# Tuning an antibody interface against a GIY-YIG nuclease family protein

Target, a GIY-YIG nuclease family protein: MSSYERIIGVAFRHEDKGVYSLLAPARHGQVLRLVIGCYPDDRDAAHKGEQGFITDRARFVTREEAREIVAWEMQRTTAVKLEHYPRLMNHSSHGFEPSHHATQIFSEDLW

Starting antibody Fv (heavy chain H:, light chain L:, each numbered sequentially): VH: EVQLVESGGGLVKPGGSLKLSCAASGFTFKDYDMSWVRQTPEKRLELVAHINKNGRDTYYPDTVKGRFTISRDNAKNTLYLQMSSLKSEDTAMYYCTRALGTRGTFAYWGQGTTLTVSS VL: DIVMTQSHKFMSTSVGDRVSITCKASQDVGEGLAWYQQRPGQSPKLLIYSADFRYTGVPDRFTGSGSGTDFTFTISSVQAEDLAVYYCQQFRYYPLTFGGGTKLEIK

The predicted pose of the binder on its target:
């Protein structure tokens, strides 16, 4: 298992209707508005599911899973991090420090 | 209809122990992360414990870590909070909560159960 | 820990007025902010999630705005049933933290 997986965008996994995604540098608010637009008869559509990310393998991942993917990638090389995640190296001290207090990632951490 | 009903609150002396329960209904309990949030007499709100849907991952803020234990029984649709080494600062209304699909956004709250820690 | 500051503990208003409640985060929380209403004797209720999205059943007069560190919750035309304490809460970083609350009172 030598291949790596990369986070490429924000996503929302609707409980019934599948996964909606937008590529970086989009934010979660933009994908939620896309979901609302797709279901004009359901004003609650944007909270009938889970926010997360989409990977370069077309896989939905939660914010927690995305944190692990990025953390594993960081262990391999810093050069790849800057290319894929322009804000990661400029993030304040509350970025990817593993602690019992930090379990999820936001698009603002990555781009 | 989602319902969360807390029980087990009461009066305890400092250093004592108490276990809170939360009966859940109206949703598939095993599919959701759950939390306890407390409200102090000064009306401040504070997360005190979080547990994921399978019960394997927990979180506690430093103010209660080592003293409080969150657990769940998915067969009984019940959430628990075991509290020990209680301090006067733990006096609060304790709410059972369930988040939206966005973690940490608490869409469902029970009515609460009161813990009073007093000499 | 991220401190969430609601600068006004109390605000007085009249039915029909527009009122805005502010919340400031000590660090950038992005869109990771929620607003809750707590009426006297009741549990908190979620009103706004992800800074500006209304939860189920929340009337249109309630709106949220802002991102990063500065957030505003607005009631466009206050009703008698809006008498409550309003809390902001960030969910970007653990520990999840709440503002101290702003109590809305009728003059």
């Amino acid at each position: 298992m030598s291949s790596y997986e990369r986070i490429i965008g924000v996503a929302f996994r609707h409980e019934d209707k599948g996964v909606y995604s937008l590529l970086a540098p989009a934010r979660h608010g933009q994908v939620l508005r896309l979901v609302i637009g797709c279901y004009p008869d359901d004003r609650d559509a944007a909270h009938k599911g889970e926010q997360g990310f989409i990977t370069d393998r077309a896989r939905f991942v939660t914010r927690e899973e995305a944190r692990e993917i990025v953390a594993w990638e960081m262990q391999r090389t810093t050069a790849v991090k800057l290319e894929h995640y322009p804000r990661l190296m400029n993030h304040s001290s509350h970025g990817f420090e593993p602690s019992h207090h930090a379990t999820q990632i936001f698009s603002e951490d990555l781009w | 209809e989602v319902q969360l009903v807390e029980s087990g609150g009461g009066l305890v002396k400092p250093g004592g122990s108490l276990k809170l329960s939360c009966a859940a209904s109206g949703f598939t309990f095993k599919d959701y992360d759950m939390s306890w949030v407390r409200q102090t007499p000064e009306k401040r709100l504070e997360l005190v414990a979080h547990i994921n849907k399978n019960g394997r991952d927990t979180y506690y803020p430093d103010t209660v870590k080592g003293r409080f234990t969150i657990s769940r029984d998915n067969a009984k649709n019940t959430l628990y909070l075991q509290m020990s080494s209680l301090k006067s600062e733990d006096t609060a209304m304790y709410y059972c909560t369930r988040a939206l699909g966005t973690r940490g956004t608490f869409a469902y709250w029970g009515q609460g159960t009161t813990l009073t820690v007093s000499s | 820990d991220i401190v969430m500051t609601q600068s006004h503990k109390f605000m007085s208003t009249s039915v029909g007025d527009r009122v805005s409640i502010t919340c400031k985060a000590s660090q950038d929380v992005g869109e990771g902010l929620a607003w809750y209403q707590q009426r006297p004797g009741q549990s908190p209720k979620l009103l706004i999630y992800s800074a500006d999205f209304r939860y189920t059943g929340v009337p249109d007069r309630f709106t949220g705005s802002g991102s990063g560190t500065d957030f505003t919750f607005t009631i466009s035309s206050v009703q008698a049933e809006d008498l409550a304490v309003y809390y902001c809460q960030q969910f970007r970083y653990y520990p999840l933290t709440f503002g101290g609350g702003t109590k809305l009172e009728i003059k």

All structures and binding effects here were computed from predicted models, not measured.

## 1. H:Gly104 and L:Gly32

Predicted affinity increased with H:p.Gly104Asn and L:p.Gly32Gln. In CDR-H3, H:Gly104 had made no steady contact, whereas asparagine hydrogen-bonded to target His101 and Gln104 (target residues carry no prefix). In CDR-L1, glutamine packed against Phe106, which glycine had only grazed. Reaching this target loop probably outweighed contacts lost at Gln51, Ala46 and Asp44. The candidate became the incumbent, the base for further swaps.

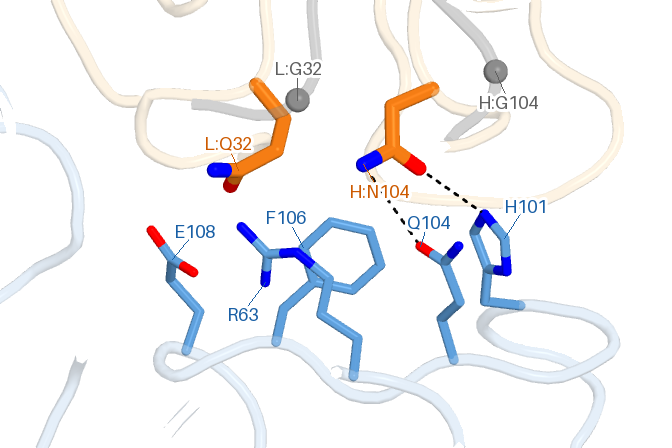
H:p.Gly104Asn and L:p.Gly32Gln near target His101, Gln104 and Phe106, with old side chains gray, new ones orange and target residues blue. These views use one predicted model apiece and draw its polar contacts as dashes; the discussion ignores those that don't recur across predictions.

## 2. H:Asp57 and L:Phe91

The modelled interface improved with H:p.Asp57Asn and L:p.Phe91Gly. The CDR-H2 asparagine packed against Thr103, where aspartate had lacked a steady partner. Removing the CDR-L3 ring sacrificed little, since it had only brushed His101 and Phe106. CDR-H3 gained contacts with Ala46, Glu50 and Gln51 while losing its bond to Gln104, so the benefit may have been indirect. Both swaps were carried forward.

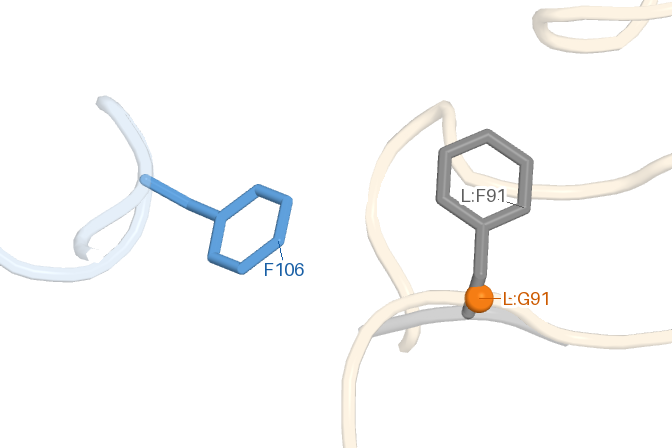
L:p.Phe91Gly beside target Phe106.

## 3. H:Thr102 and H:Arg103

With H:p.Thr102Gly and H:p.Arg103Thr, computed binding went up. H:Thr102 had hydrogen-bonded to Glu50 and Gln104; the glycine backbone bonded to Arg63 instead. Threonine at H:103 kept arginine's packing on Gln51 but gave up Ala46 and His47.

Smaller residues may have let CDR-H3 settle against the target strand, since H:Gly101 now formed a backbone-to-backbone hydrogen bond with Gln51. H:Asn52 also gained a bond to Glu64, and H:Tyr59 packed on His101 as H:Asn104 released it. This candidate became the incumbent.

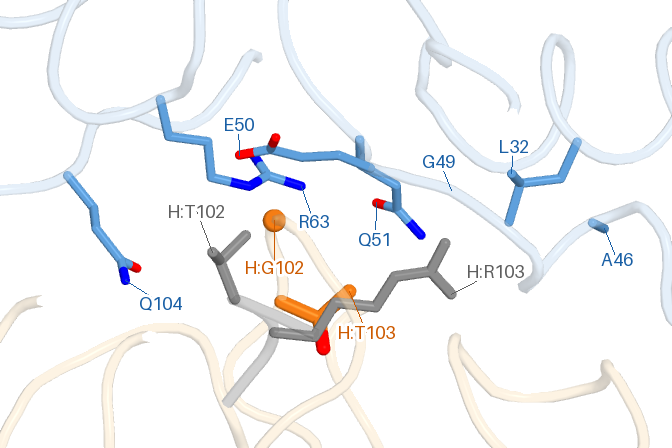
H:p.Thr102Gly and H:p.Arg103Thr among target Glu50, Gln51, Arg63 and Gln104.

## 4. H:Gly101 and L:Tyr55

H:p.Gly101Leu and L:p.Tyr55Phe left predicted affinity essentially unchanged, and the incumbent stayed. Leucine preserved the backbone bond to Gln51 and added packing on Glu50, although H:Asn52 lost Glu64. In CDR-L2, phenylalanine lay against His47 as tyrosine had, suggesting that the hydroxyl was dispensable.

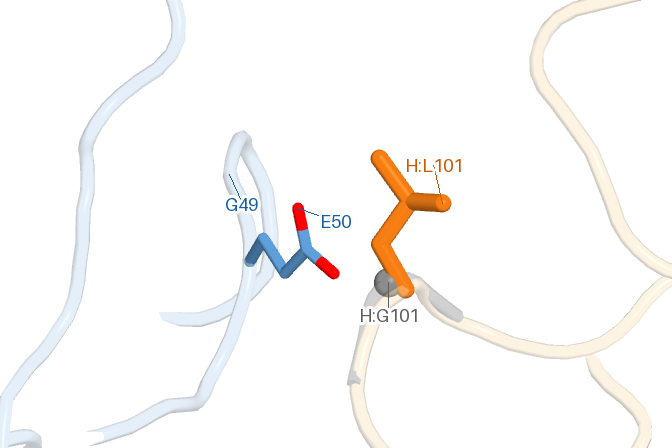
H:p.Gly101Leu beside target Gly49 and Glu50.

## 5. H:Asn104 and L:Asp52

Combining H:p.Asn104Tyr with L:p.Asp52Val was expected neither to help nor to hurt, so neither was kept. Tyrosine exchanged the hydrogen bond to Gln104 for packing on Gln104 and Phe106. Valine in CDR-L2 could not maintain aspartate's salt bridge to Arg33. Either these polar contacts mattered little or the new packing compensated.

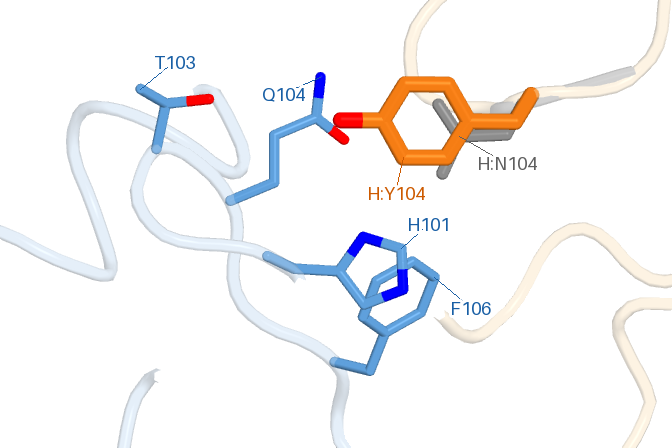
H:p.Asn104Tyr near target Gln104 and Phe106.

## 6. H:Tyr59 and L:Ser50

Computed binding held steady with H:p.Tyr59Asp and L:p.Ser50Arg, and the incumbent remained. Aspartate abandoned tyrosine's packing on His101. In CDR-L2, serine had skimmed Leu32 and Gln51, while the longer arginine reached helical His28 and Gly29. However, L:Glu31 lost its bond to the Gly29 backbone, so gains and losses may have cancelled.

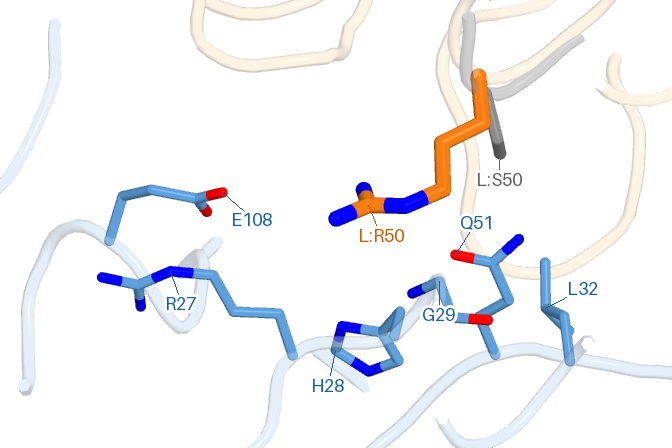
L:p.Ser50Arg near target His28, Gly29, Leu32 and Gln51.

## 7. H:Thr58 and L:Thr56

H:p.Thr58Asn and L:p.Thr56Lys made no clear difference to the modelled interface and were set aside. Neither residue at H:58 contacted the target steadily. In CDR-L2, L:Thr56 had packed on Asp44 and hydrogen-bonded to His47 through both side chain and backbone. Lysine retained the packing and the backbone bond, which suggested that the hydroxyl was not essential.

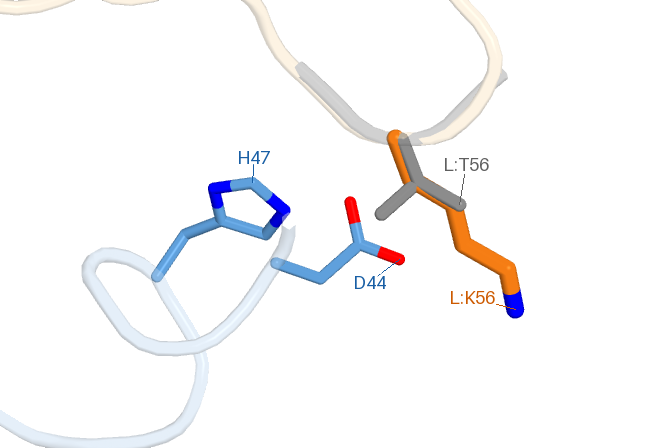
L:p.Thr56Lys beside target Asp44 and His47.

## 8. H:Leu100 and L:Thr56

Predicted affinity decreased with H:p.Leu100Met and L:p.Thr56Val, and the candidate was dropped. Methionine in CDR-H3 packed on His47 just as leucine had. Valine, shaped like threonine but nonpolar, still touched Asp44 yet lost all hydrogen bonding to His47. Because lysine had kept the backbone bond without penalty, its loss was the likelier cause.

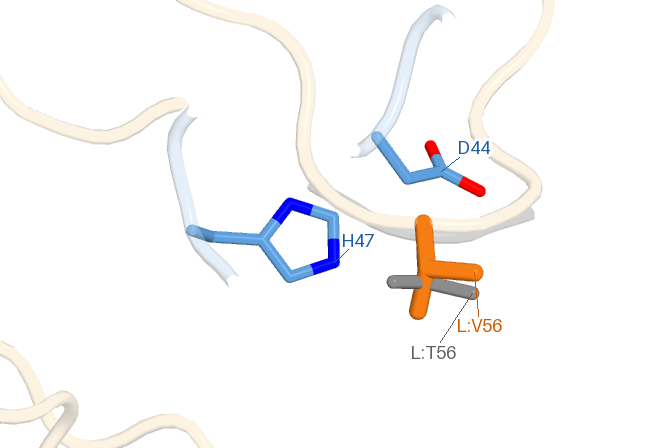
L:p.Thr56Val beside target Asp44 and His47.

## 9. H:Gly102 and L:Phe53

The modelled interface deteriorated sharply with H:p.Gly102Tyr and L:p.Phe53Leu, leaving the incumbent in place. Tyrosine packed on Gly49 and Glu50, but the backbone bonds from H:102 to Arg63 and from H:Gly101 to Gln51 vanished. In CDR-L2, phenylalanine had covered Gly29, Leu32, Arg33 and Ile36 along a target helix; leucine reached only Leu32.

A displaced loop, thinner helix packing or both could explain the drop. New light-chain contacts with Arg87, Glu108 and Asp44 did not offset it.

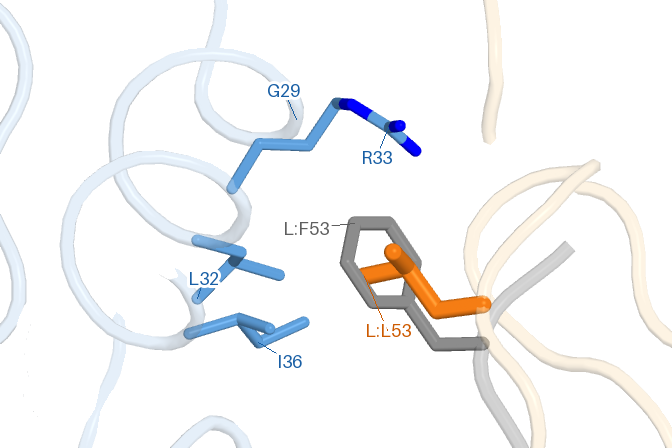
L:p.Phe53Leu against target Gly29, Leu32, Arg33 and Ile36.

## 10. H:Thr103 and L:Arg92

H:p.Thr103Asn together with L:p.Arg92Glu was expected to hurt binding and was not retained. Asparagine preserved the packing on Gln51. Glutamate in CDR-L3 still lay against Phe106, but it replaced arginine's salt bridge to Asp109 with a negative charge close to Glu108 and Asp109. Repulsion was a plausible cause, although H:Leu100 also lost its packing on His47, and L:Thr56 its backbone bond there.

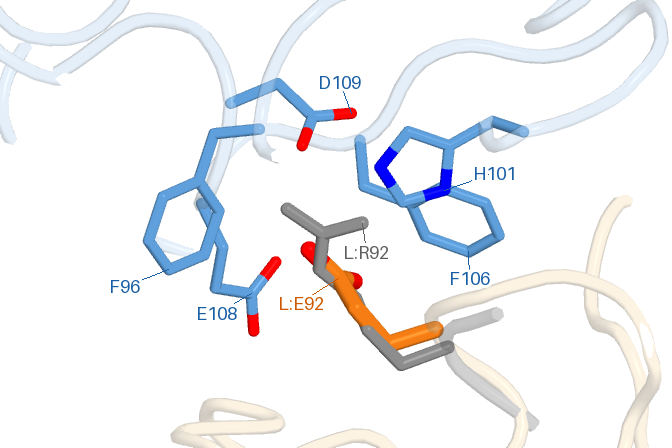
L:p.Arg92Glu near target Phe106, Glu108 and Asp109.

## 11. H:Asn57 and H:Leu100

Predicted affinity barely moved with H:p.Asn57Asp and H:p.Leu100Phe, so the incumbent stood. Restoring aspartate removed asparagine's hydrogen bond to Glu64 and most of its contact with Thr103, and H:Asn52 also let go of Glu64. Phenylalanine took over leucine's packing on His47. Unless the ring masked a loss, the Glu64 bonds contributed little.

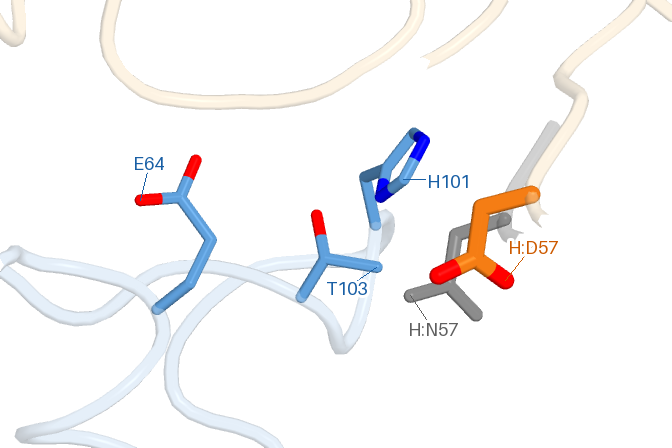
H:p.Asn57Asp near target Glu64 and Thr103.

## 12. H:Thr58 and L:Tyr94

The pair H:p.Thr58Ile and L:p.Tyr94Met gave about the same computed binding and was discarded. H:58 again had no steady partner. In CDR-L3, tyrosine had packed on His100 and His101, with its backbone bonded to His100. Methionine kept only the His101 packing, and H:Tyr59 lost its own contact there, suggesting some tolerance at this loop.

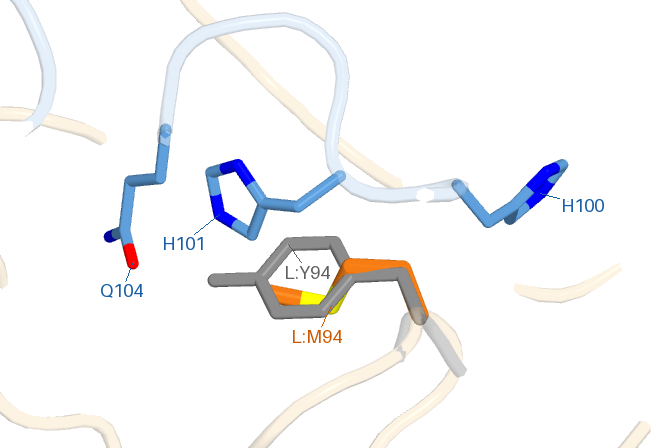
L:p.Tyr94Met beside target His100 and His101.

## 13. L:Gln32 and L:Tyr93

After L:p.Gln32Arg and L:p.Tyr93Met, the modelled interface was comparable to the incumbent's, and neither swap was adopted. Arginine kept glutamine's packing on Phe106 and added a salt bridge to Glu108, but it also approached Arg63, whose like charge may have cancelled the gain. Methionine in CDR-L3 packed on His100, which tyrosine had only skirted.

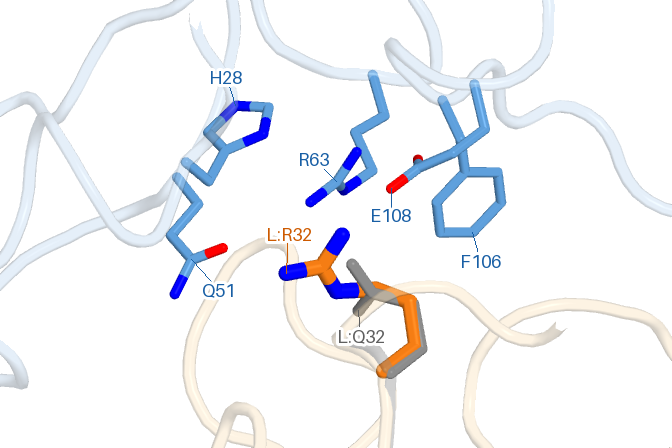
L:p.Gln32Arg among target Arg63, Phe106 and Glu108.

## 14. L:Thr56 and L:Tyr94

Computed binding went down steeply with L:p.Thr56Ile and L:p.Tyr94Arg, and the incumbent was kept. Isoleucine packed on Asp44 and His47 but, like valine, made no hydrogen bond to His47. Arginine held His101 and lost His100, much as the tolerated methionine had. This cast suspicion on L:56, although arginine's charge may have contributed; the contacts did not explain the size of the fall.

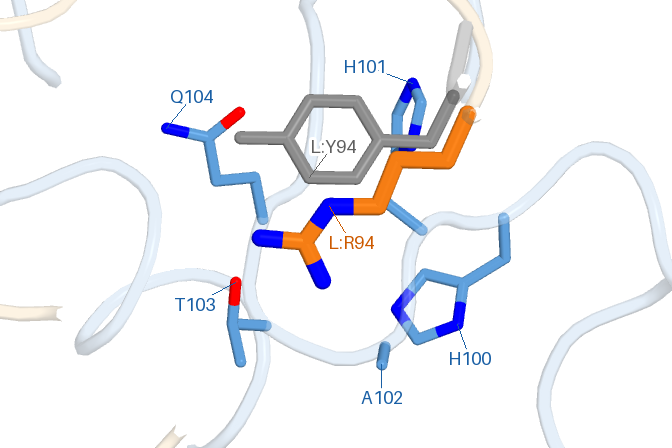
L:p.Tyr94Arg near target His100 and His101.

## 15. H:Tyr59 and L:Tyr55

No appreciable change in predicted affinity followed H:p.Tyr59Gln and L:p.Tyr55Thr, which were not carried forward. Glutamine left His101 and only brushed Ala102 and Thr103, while threonine reduced the packing on His47 to a glancing contact. Framework residue L:Tyr49 gained a bond to the Ala46 backbone. Neither replaced ring appeared essential.

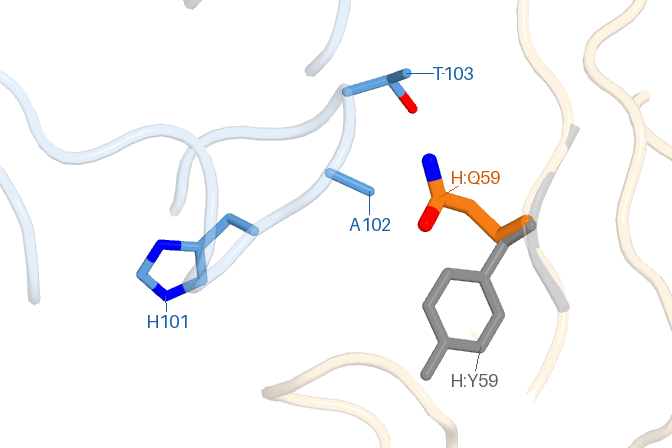
H:p.Tyr59Gln near target His101, Ala102 and Thr103.

## 16. L:Ser50 and L:Thr56

With L:p.Ser50Phe and L:p.Thr56Tyr, predicted affinity decreased, and the incumbent remained. Phenylalanine packed on His28 and Gly29 while L:Glu31 lost its Gly29 bond, as had happened harmlessly with arginine. Tyrosine spread over Asp44, His47 and Lys48 but forfeited threonine's hydrogen bonds, and L:Tyr49 lost its bond to the His47 backbone. Extra packing apparently could not replace that polar network.

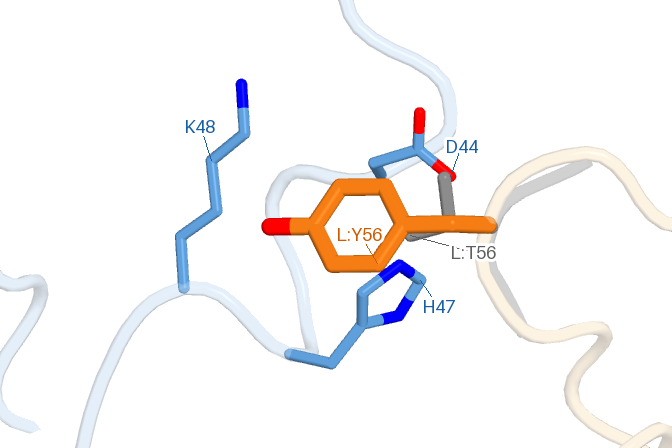
L:p.Thr56Tyr beside target Asp44, His47 and Lys48.

## The final design

Candidate 3 was the best overall, with a confidently modelled interface and far better predicted binding than the start. It carried H:p.Asp57Asn, H:p.Thr102Gly, H:p.Arg103Thr, H:p.Gly104Asn, L:p.Gly32Gln and L:p.Phe91Gly.

Final sequence: VH: EVQLVESGGGLVKPGGSLKLSCAASGFTFKDYDMSWVRQTPEKRLELVAHINKNGRNTYYPDTVKGRFTISRDNAKNTLYLQMSSLKSEDTAMYYCTRALGGTNTFAYWGQGTTLTVSS VL: DIVMTQSHKFMSTSVGDRVSITCKASQDVGEQLAWYQQRPGQSPKLLIYSADFRYTGVPDRFTGSGSGTDFTFTISSVQAEDLAVYYCQQGRYYPLTFGGGTKLEIK

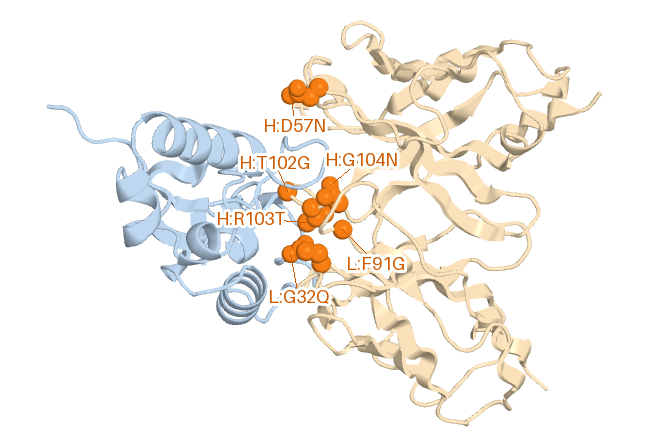
The final complex, with the target pale blue, the binder pale orange and side chains differing from the start as orange spheres.

## What the predictions favored

Because swaps came in pairs, individual preferences remained inferences. The most consistent was hydrogen bonding to target His47, supported by L:Tyr49 and by threonine or lysine at L:56. Every candidate with valine, isoleucine or tyrosine at L:56 lost the backbone bond from that position and had lower predicted affinity.

The predictions also favored an aromatic ring at L:53 over the Gly29–Ile36 helix, and a positive side chain at L:92 beside Glu108 and Asp109. In CDR-H3, glycine at H:102 and threonine at H:103 accompanied backbone bonding to Gln51 and Arg63. H:104 and L:32 suited side chains long enough to reach Gln104 and Phe106, while H:58, H:59 and L:55 tolerated variety.

The changes to avoid, on these predictions, were hydrophobic residues at L:56, bulk at H:102, a smaller side chain at L:53 and negative charge at L:92.